Target: Fe-S protein assembly co-chaperone HscB from Buchnera aphidicola.

Target sequence: MNYFKLFNLPEIFDINIEQLNKNFYRLQKKFHPDVYIKDDILIKNQKKKKIFIINEGYRNLKNPLHRINHIFILNKLNYKDKKKYPLDISSLEQQFKLNSELEHLKSKKYFQNEIIFFIKKNKNKIQNLFKKIAFNILKKNWRLSIGLYQELRFFIKLVNQAEEIKKNKDIKNLF

Starting binder, a 65-residue minibinder: SSEFLSKILKKAFEKFKERFGDDYDEEELDEQYKKLRRAVKRSSSGSSPSSSSAKSIDSYLKKLQ

The two are predicted to dock like this:
Amino acid sequence: MNYFKLFNLPEIFDINIEQLNKNFYRLQKKFHPDVYIKDDILIKNQKKKKIFIINEGYRNLKNPLHRINHIFILNKLNYKDKKKYPLDISSLEQQFKLNSELEHLKSKKYFQNEIIFFIKKNKNKIQNLFKKIAFNILKKNWRLSIGLYQELRFFIKLVNQAEEIKKNKDIKNLF
Amino acid sequence: SSEFLSKILKKAFEKFKERFGDDYDEEELDEQYKKLRRAVKRSSSGSSPSSSSAKSIDSYLKKLQ
Repeated sequence: MNYFKLFNLPEIFDINIEQLNKNFYRLQKKFHPDVYIKDDILIKNQKKKKIFIINEGYRNLKNPLHRINHIFILNKLNYKDKKKYPLDISSLEQQFKLNSELEHLKSKKYFQNEIIFFIKKNKNKIQNLFKKIAFNILKKNWRLSIGLYQELRFFIKLVNQAEEIKKNKDIKNLF
Repeated sequence: SSEFLSKILKKAFEKFKERFGDDYDEEELDEQYKKLRRAVKRSSSGSSPSSSSAKSIDSYLKKLQ
């Protein structure tokens, strides 16, 4: 199912989210159970299936990671083939350094400002990666888009781990 | 000293694999780690052509100890 077509949107990363929301709510109103309570059972079942597809499509386009995945699927890209898209040594060095920096921050007792800065810095990297992916999807540079997507997944996991460490340190400071 | 640094590097790599290994091919990741370990050893011995990233990792690991 092409969810961009479902919501009458172009197949690009940088879709108009306000338009997505408007089209989602319009479709939800059209197929809401109260609108067809007197329809026969076959028509009710068809409308229930459409509601499920509309909700699934919205979840897939609202989340920017799921939106990228959907674009890759629509272009029949085997983006999950880890052997086709291996990590090079300079990327491993960067990622290993960042994870080691995170472990160092985890072991420190009093570095609340440093973990806040670490999170902010790496969130900025995530934003830049989204921009690069959007550009390369638009240019149909699929190999580079998939490589950038793998890098993006690393930074999202890194930031999620850092947020969890910050949360645990905040709890300890209250006691 | 070299043995101690190797143990720290190995523990750090195992933690990296725990957090991020699912997104990579394990055989390729282990091969790239072996290359990184050799680059760090050359940096610690003062070998000339080492990457700035390898020097940065080595310096960071020494700060942990």

Every structure, contact and outcome on this page was computed by a structure prediction model, and none has been tested at the bench.

## Mutant 1: F16Y and E27K

F16 sat in helix 1 of the binder, its ring against the target's L92, Q95, F96, N99 and F154. E27, in helix 2, only grazed the target's K83. The first mutation added a hydroxyl to the ring; the second swapped a negative charge for a positive one.

The pair is predicted to be harmful, so the starting design remained the best design so far. The model gave no reliable picture of the new interface. Putting a polar hydroxyl among largely greasy neighbors, or a positive charge near K83, may have hurt, but the two effects cannot be separated.

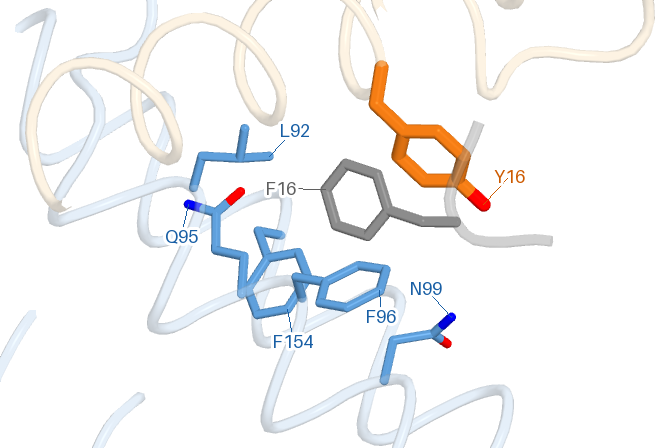
F16Y, with the old side chain in gray, the new one in orange and the target's L92, Q95, F96, N99 and F154 in blue. Here and below, any dashes link polar atoms that lie close in one sampled model; the text follows the consensus of the predictions, so the two can differ.

## Mutant 2: R19F and L29M

In helix 1 of the binder, R19 hydrogen-bonded to the target's N99, formed a salt bridge with E103 and lay against Q161, though its charge was also close to that of K106. L29, in helix 2, made slight contact with the target's L87 and L92. The mutations put a phenylalanine at 19 and a methionine at 29.

Predicted binding is much reduced, and the starting design was kept. No trustworthy pose came with the result. Phenylalanine cannot replace arginine's charge opposite E103, which is a plausible part of the loss, while L29M exchanged one greasy side chain for another.

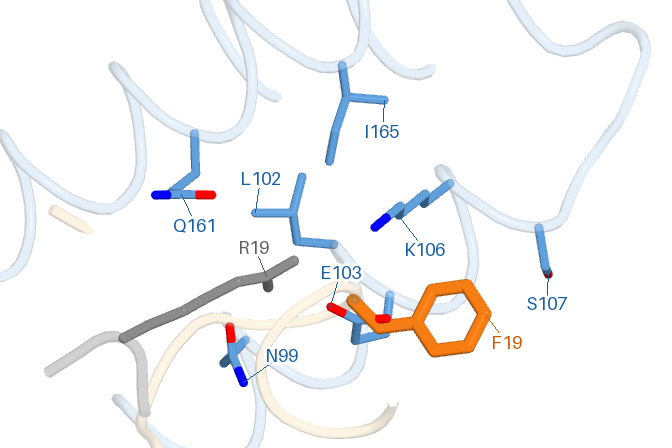
R19F, shown with the target's N99, L102, E103, K106, S107, Q161 and I165.

## Mutant 3: Y33V and S53Y

Y33, in helix 2 of the binder, lightly touched the target's L92. S53, at the start of helix 3, rested on the target's E93. One mutation trimmed an aromatic residue to a small greasy one, and the other replaced a small serine with a bulky tyrosine.

This mutant is expected to be a far weaker binder, and the best design so far did not change. Its interface could not be modelled with confidence. Tyrosine may simply have been too large for the space serine occupied beside E93, but the loss of Y33 could equally have contributed.

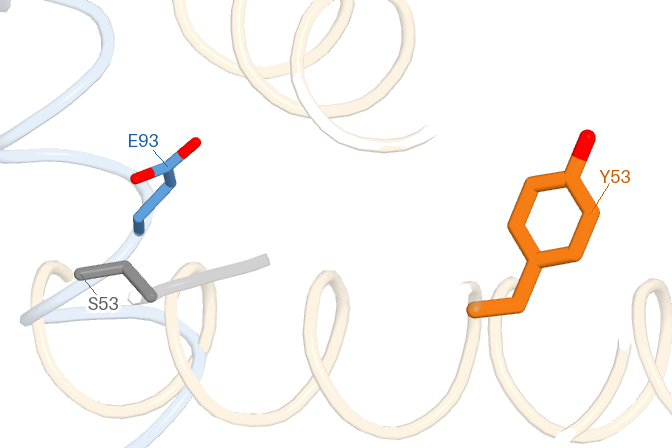
S53Y, shown with the target's E93.

## Mutant 4: K15N and L29V

K15, in helix 1 of the binder, lay along the target's E103, with the like charge of K106 nearby. L29 was the same helix 2 residue that lightly touched L87 and L92. The mutations made position 15 neutral and shorter, and position 29 slightly smaller.

The combination is predicted to be damaging, and the starting design carried on. The new contacts were not resolved. Asparagine has no positive charge to offer E103, which may have outweighed any relief from K106; how much L29V added is unknown.

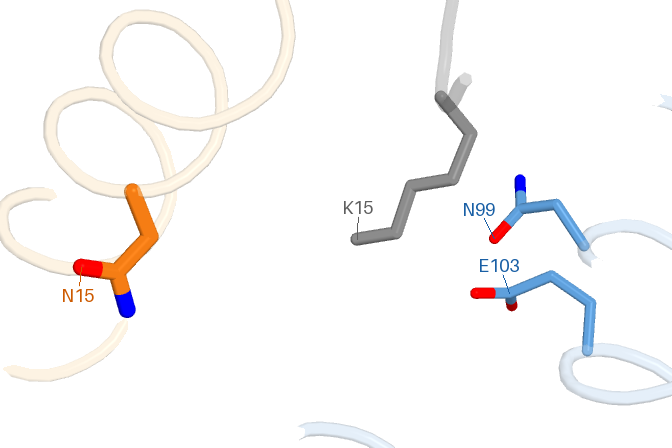
K15N, shown with the target's N99 and E103.

## Mutant 5: F13M

F13, in helix 1 of the binder, made only marginal contact with the target's F96. This single mutation replaced its aromatic ring with a flexible, unbranched side chain that is still greasy.

It is predicted to diminish binding strongly, so the starting design stayed in place. With no dependable pose for the mutant, the contacts do not explain why so slight a touch should matter this much. One possibility is that the flat ring suited F96 better than methionine did.

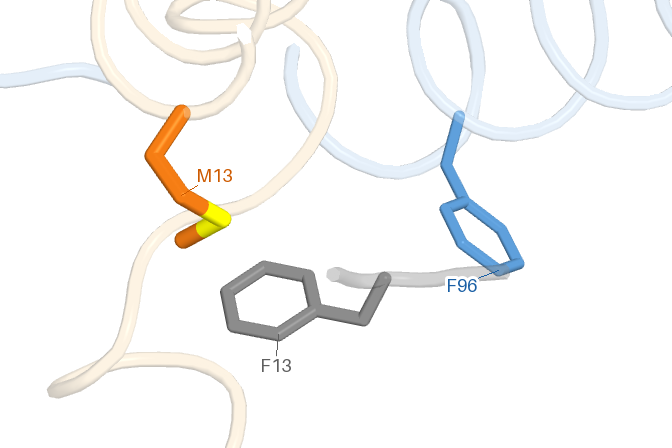
F13M, shown with the target's F96.

## Mutant 6: R19I, L29M and Y60H

R19 again brought its hydrogen bond to N99 and its salt bridge to E103, and L29 its slight contact with L87 and L92. Y60, in helix 3 of the binder, lay against the target's S100 and E101, and its side chain hydrogen-bonded to their backbone. The mutations introduced isoleucine, methionine and histidine.

The triple mutant is expected to be a much weaker binder, and it was not carried forward. The model was unsure of its pose. Isoleucine gives up arginine's charge near E103, which fits a loss, but histidine at 60 may have cost something too.

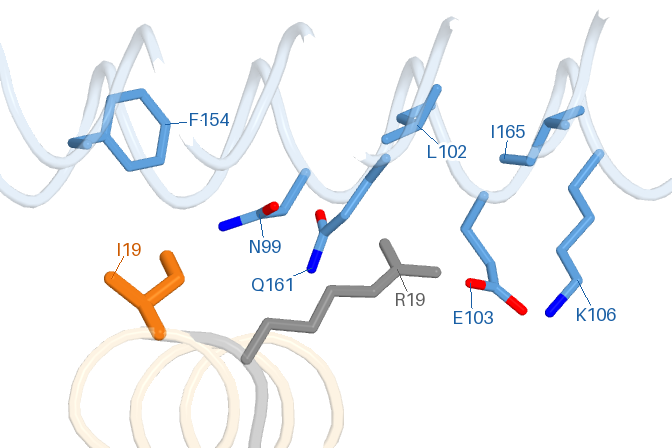
R19I, shown with the target's N99, L102, E103, K106, F154, Q161 and I165.

## Mutant 7: E31K

E31 was in helix 2 of the binder and had no lasting contact with the target. The mutation reversed its charge from negative to positive.

Predicted binding is improved, and this mutant became the best design so far. K31 did not touch the target either. Elsewhere, the binder's F13 now rested firmly on F96, while Q32 lost its side-chain hydrogen bond to the backbone of L87. The contacts do not show how a residue away from the interface brought about the gain.

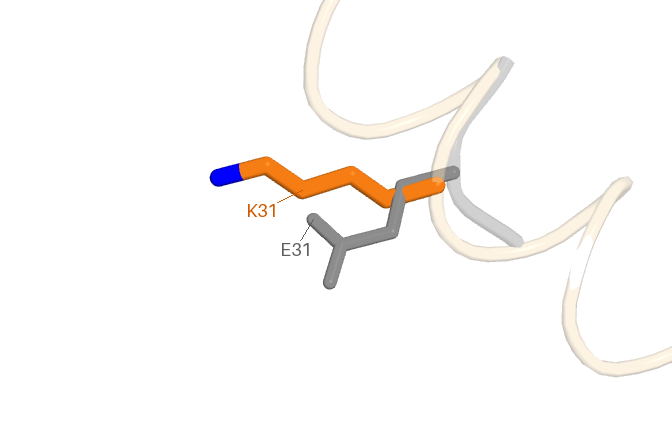
E31K, with no target residue close enough to be drawn.

## Mutant 8: A12E, D23P and E27D

A12, in helix 1 of the binder, sat on the target's F96. D23, near the end of that helix, formed salt bridges with the target's R153 and K157, and E27 only brushed K83. The mutations brought in a charged glutamate, a rigid proline and a shorter acid.

Together they are predicted to be severely damaging, and the E31K design remained the one to beat. No confident interface emerged. Proline cannot supply the negative charge that D23 held between two basic residues, a likely contributor, although a charged glutamate at F96 may also have been unwelcome.

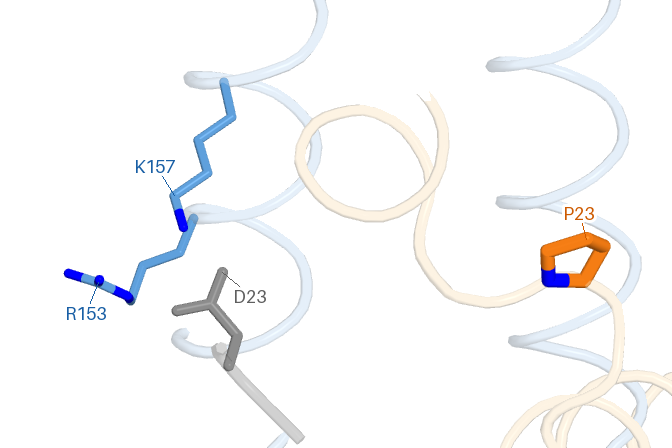
D23P, shown with the target's R153 and K157.

## Mutant 9: Y60W

In the E31K design, the binder's Y60 lay against the target's K97, S100 and E101, and its side chain hydrogen-bonded to the backbone of E101. The mutation exchanged it for tryptophan, a larger aromatic residue.

Predicted binding is unchanged, and the E31K design was retained. W60 now reached F96 as well as K97 and S100, but the hydrogen bond to E101 was gone. Wider aromatic contact may have made up for the lost polar one. Around it, the backbone of I57 gained a hydrogen bond to E93, while S53 drew away from E93 and I57 from F96.

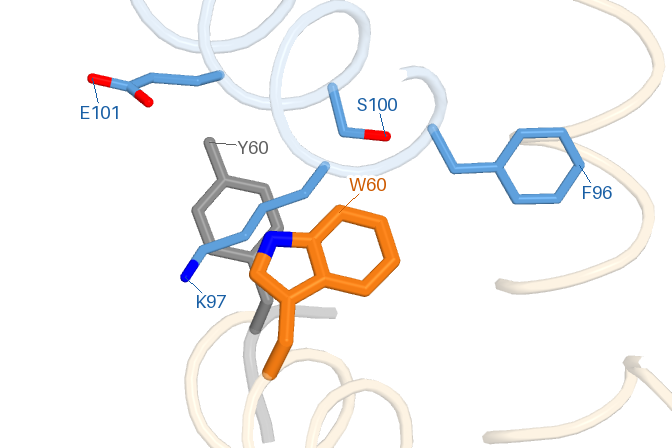
Y60W, shown with the target's F96, K97, S100 and E101.

## Mutant 10: R19L

Here R19 was changed alone. It still held its hydrogen bond to N99 and its salt bridge to E103, and lay on Q161 with K106 close by. Leucine kept some bulk but no charge.

The mutation is predicted to be harmful, and the best design so far stood. L19 made only faint contact with N99, E103, K157 and Q161, and the binder's F13 lost its hold on F96. Losing the polar partners N99 and E103 is the likely reason, since leucine won little greasy contact in exchange.

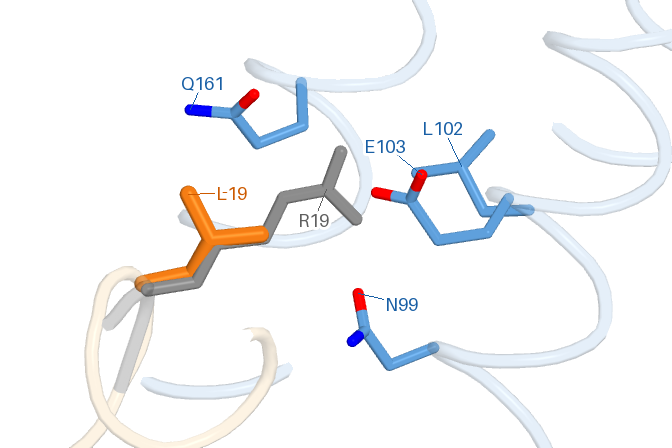
R19L, shown with the target's N99, L102, E103 and Q161.

## Mutant 11: S6L and Q32L

S6, near the start of helix 1 of the binder, had no steady contact with the target. Q32, in helix 2, lay against the target's D88, and its side chain hydrogen-bonded to the backbone of I89. Both mutations replaced a polar residue with leucine.

This mutant is expected to be a far stronger binder, and it became the best design so far. L32 now lay on I89, L92 and E93, and the binder's K35 formed a salt bridge with E93. L6 still touched nothing on the target. Greasy contact at 32 is a reasonable explanation, but S6L was never tested separately.

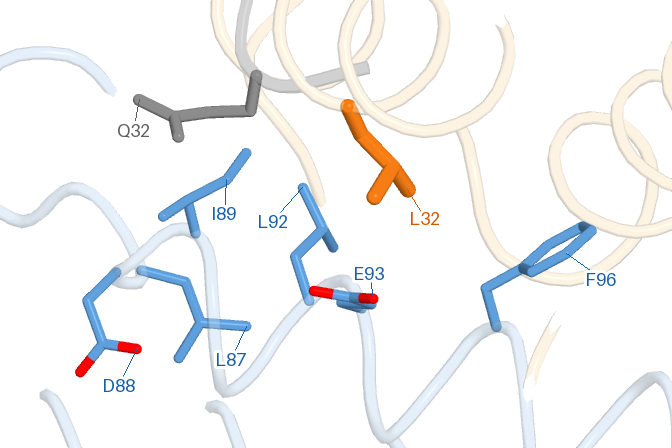
Q32L, shown with the target's L87, D88, I89, L92, E93 and F96.

## Mutant 12: K35R

K35, in helix 2 of the binder, held the salt bridge to the target's E93 that had appeared with the previous mutant. The mutation kept the positive charge and changed the group carrying it.

It is predicted to be tolerated, with no real gain or loss, so K35 stayed. R35 preserved the salt bridge to E93 and also rested on I89. Keeping the charge probably kept what mattered here.

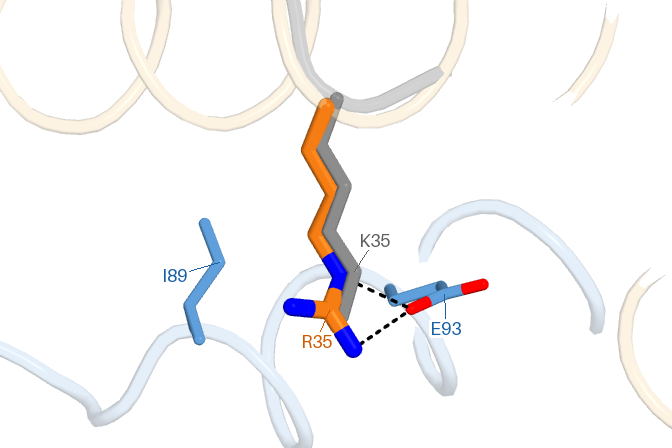
K35R, shown with the target's I89 and E93.

## Mutant 13: F13M

This was the same mutation as in mutant 5, now in a binder carrying L6, K31 and L32. F13 lay squarely on the target's F96.

This time the change is predicted to be harmless, and the best design so far kept its phenylalanine. M13 still covered F96, while the binder's L32 also reached F96 and L36 touched E93. Methionine's greasy side chain seems to have been an adequate substitute in this setting.

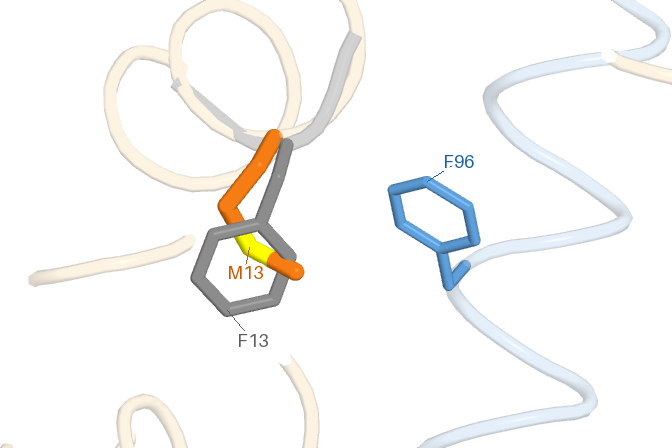
F13M, shown with the target's F96.

## Mutant 14: A12Q, R19L and K63L

A12 rested on the target's F96. R19 kept its bonds to N99 and E103 and its contact with Q161. K63, in helix 3 of the binder, lay on the target's H104, to which its backbone hydrogen-bonded. The mutations placed glutamine at 12 and leucine at both 19 and 63.

The trio is predicted to be advantageous and became the best design so far. L63 spread over S100, E101 and H104; L19 kept only Q161, and Q12 made faint contact with F96 and S100. The broader contact at 63 may have paid for the polar bonds lost at 19, but no mutant separated the three.

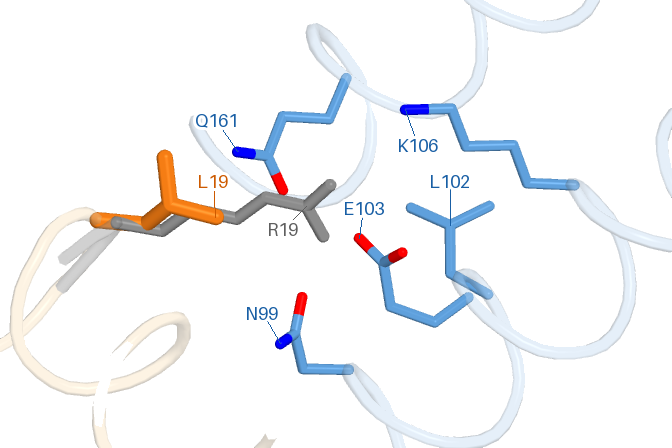
R19L, shown with the target's N99, L102, E103, K106 and Q161.

## Mutant 15: F13M

The mutation was tried once more, now beside Q12, L19 and L63. F13 was again resting on the target's F96.

Predicted binding is reduced, and phenylalanine was kept. M13 still lay on F96, and the binder's Q12 moved onto it too. The listed contacts therefore do not account for the loss; a poorer fit of methionine against the aromatic ring is only a guess.

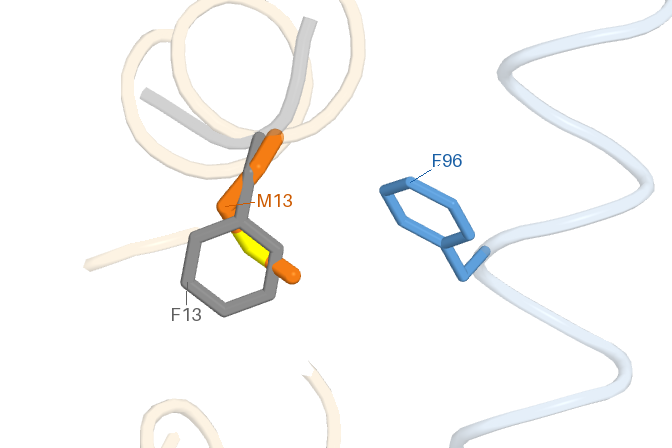
F13M, shown with the target's F96.

## Mutant 16: V40L, D58K and L63D

V40, in helix 2 of the binder, and D58, in helix 3, had no steady contact with the target. L63 covered the target's S100, E101 and H104. The mutations enlarged the first, reversed the charge of the second and made the third acidic.

The mutant is expected to be a weaker binder, and the best design so far was left as it was. D63 held on to H104 alone, and neither L40 nor K58 met the target. A shorter, negative side chain near E101 is a likely handicap, though the other two mutations cannot be ruled out.

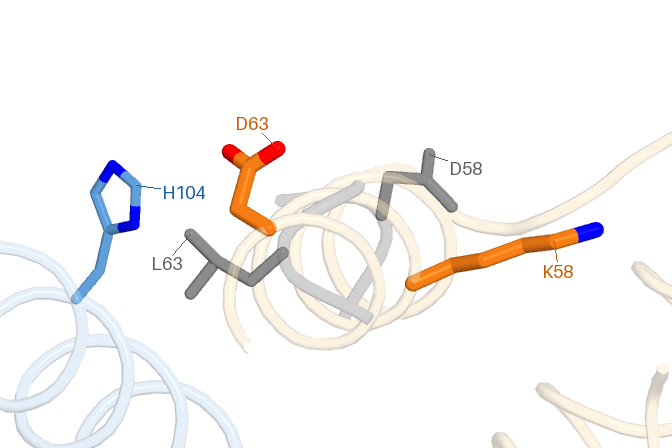
L63D and D58K, shown with the target's H104.

## The final design

The overall best was mutant 14, which carries S6L, A12Q, R19L, E31K, Q32L and K63L. It is predicted to bind far better than the starting design.

Final sequence: SSEFLLKILKKQFEKFKELFGDDYDEEELDKLYKKLRRAVKRSSSGSSPSSSSAKSIDSYLKLLQ

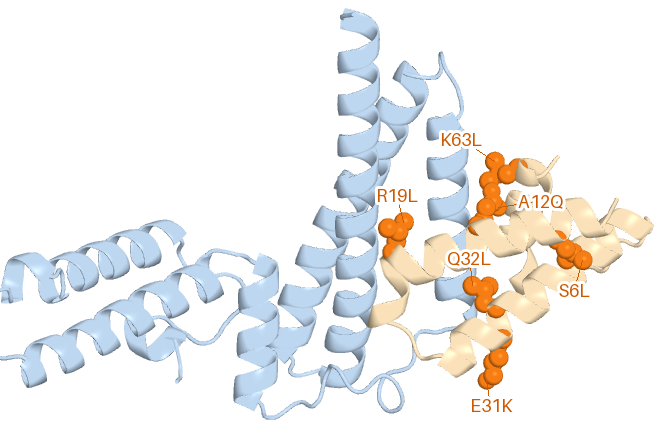
The whole final complex, with the target in pale blue, the binder in pale orange and the side chains that differ from the start as orange spheres.

## What this target wants from a binder

The predictions favor a greasy face on the binder built around the target's F96 and L92. In the final design, L9, F13, F16, L32, L36 and Y60 all touch F96, and F16 and L32 also reach L92. Position 13 favors phenylalanine: methionine ranged from harmless to strongly harmful depending on the background. Position 32 appears to favor leucine over glutamine, with the reservation that S6L came with it. Position 60 accepts tyrosine or tryptophan; histidine appeared only in a poor combination.

Around that core, charges should be matched. A positive side chain at 35 suits the target's E93, and lysine or arginine serves equally well. K15 faces E103, while D23 faces R153 and K157; replacing either coincided with predicted losses, but always alongside other mutations.

Position 19 depends on context. Arginine was favored over leucine when changed alone, yet leucine belongs to the final design, where L63 covers S100, E101 and H104. Position 63 seems to prefer that greasy leucine to an acid.

The things to avoid are losing the greasy cover over F96, and removing a charge that has a partner without gaining contact elsewhere. E31K is a reminder that a residue touching nothing can still shift the prediction, for reasons the contacts do not reveal.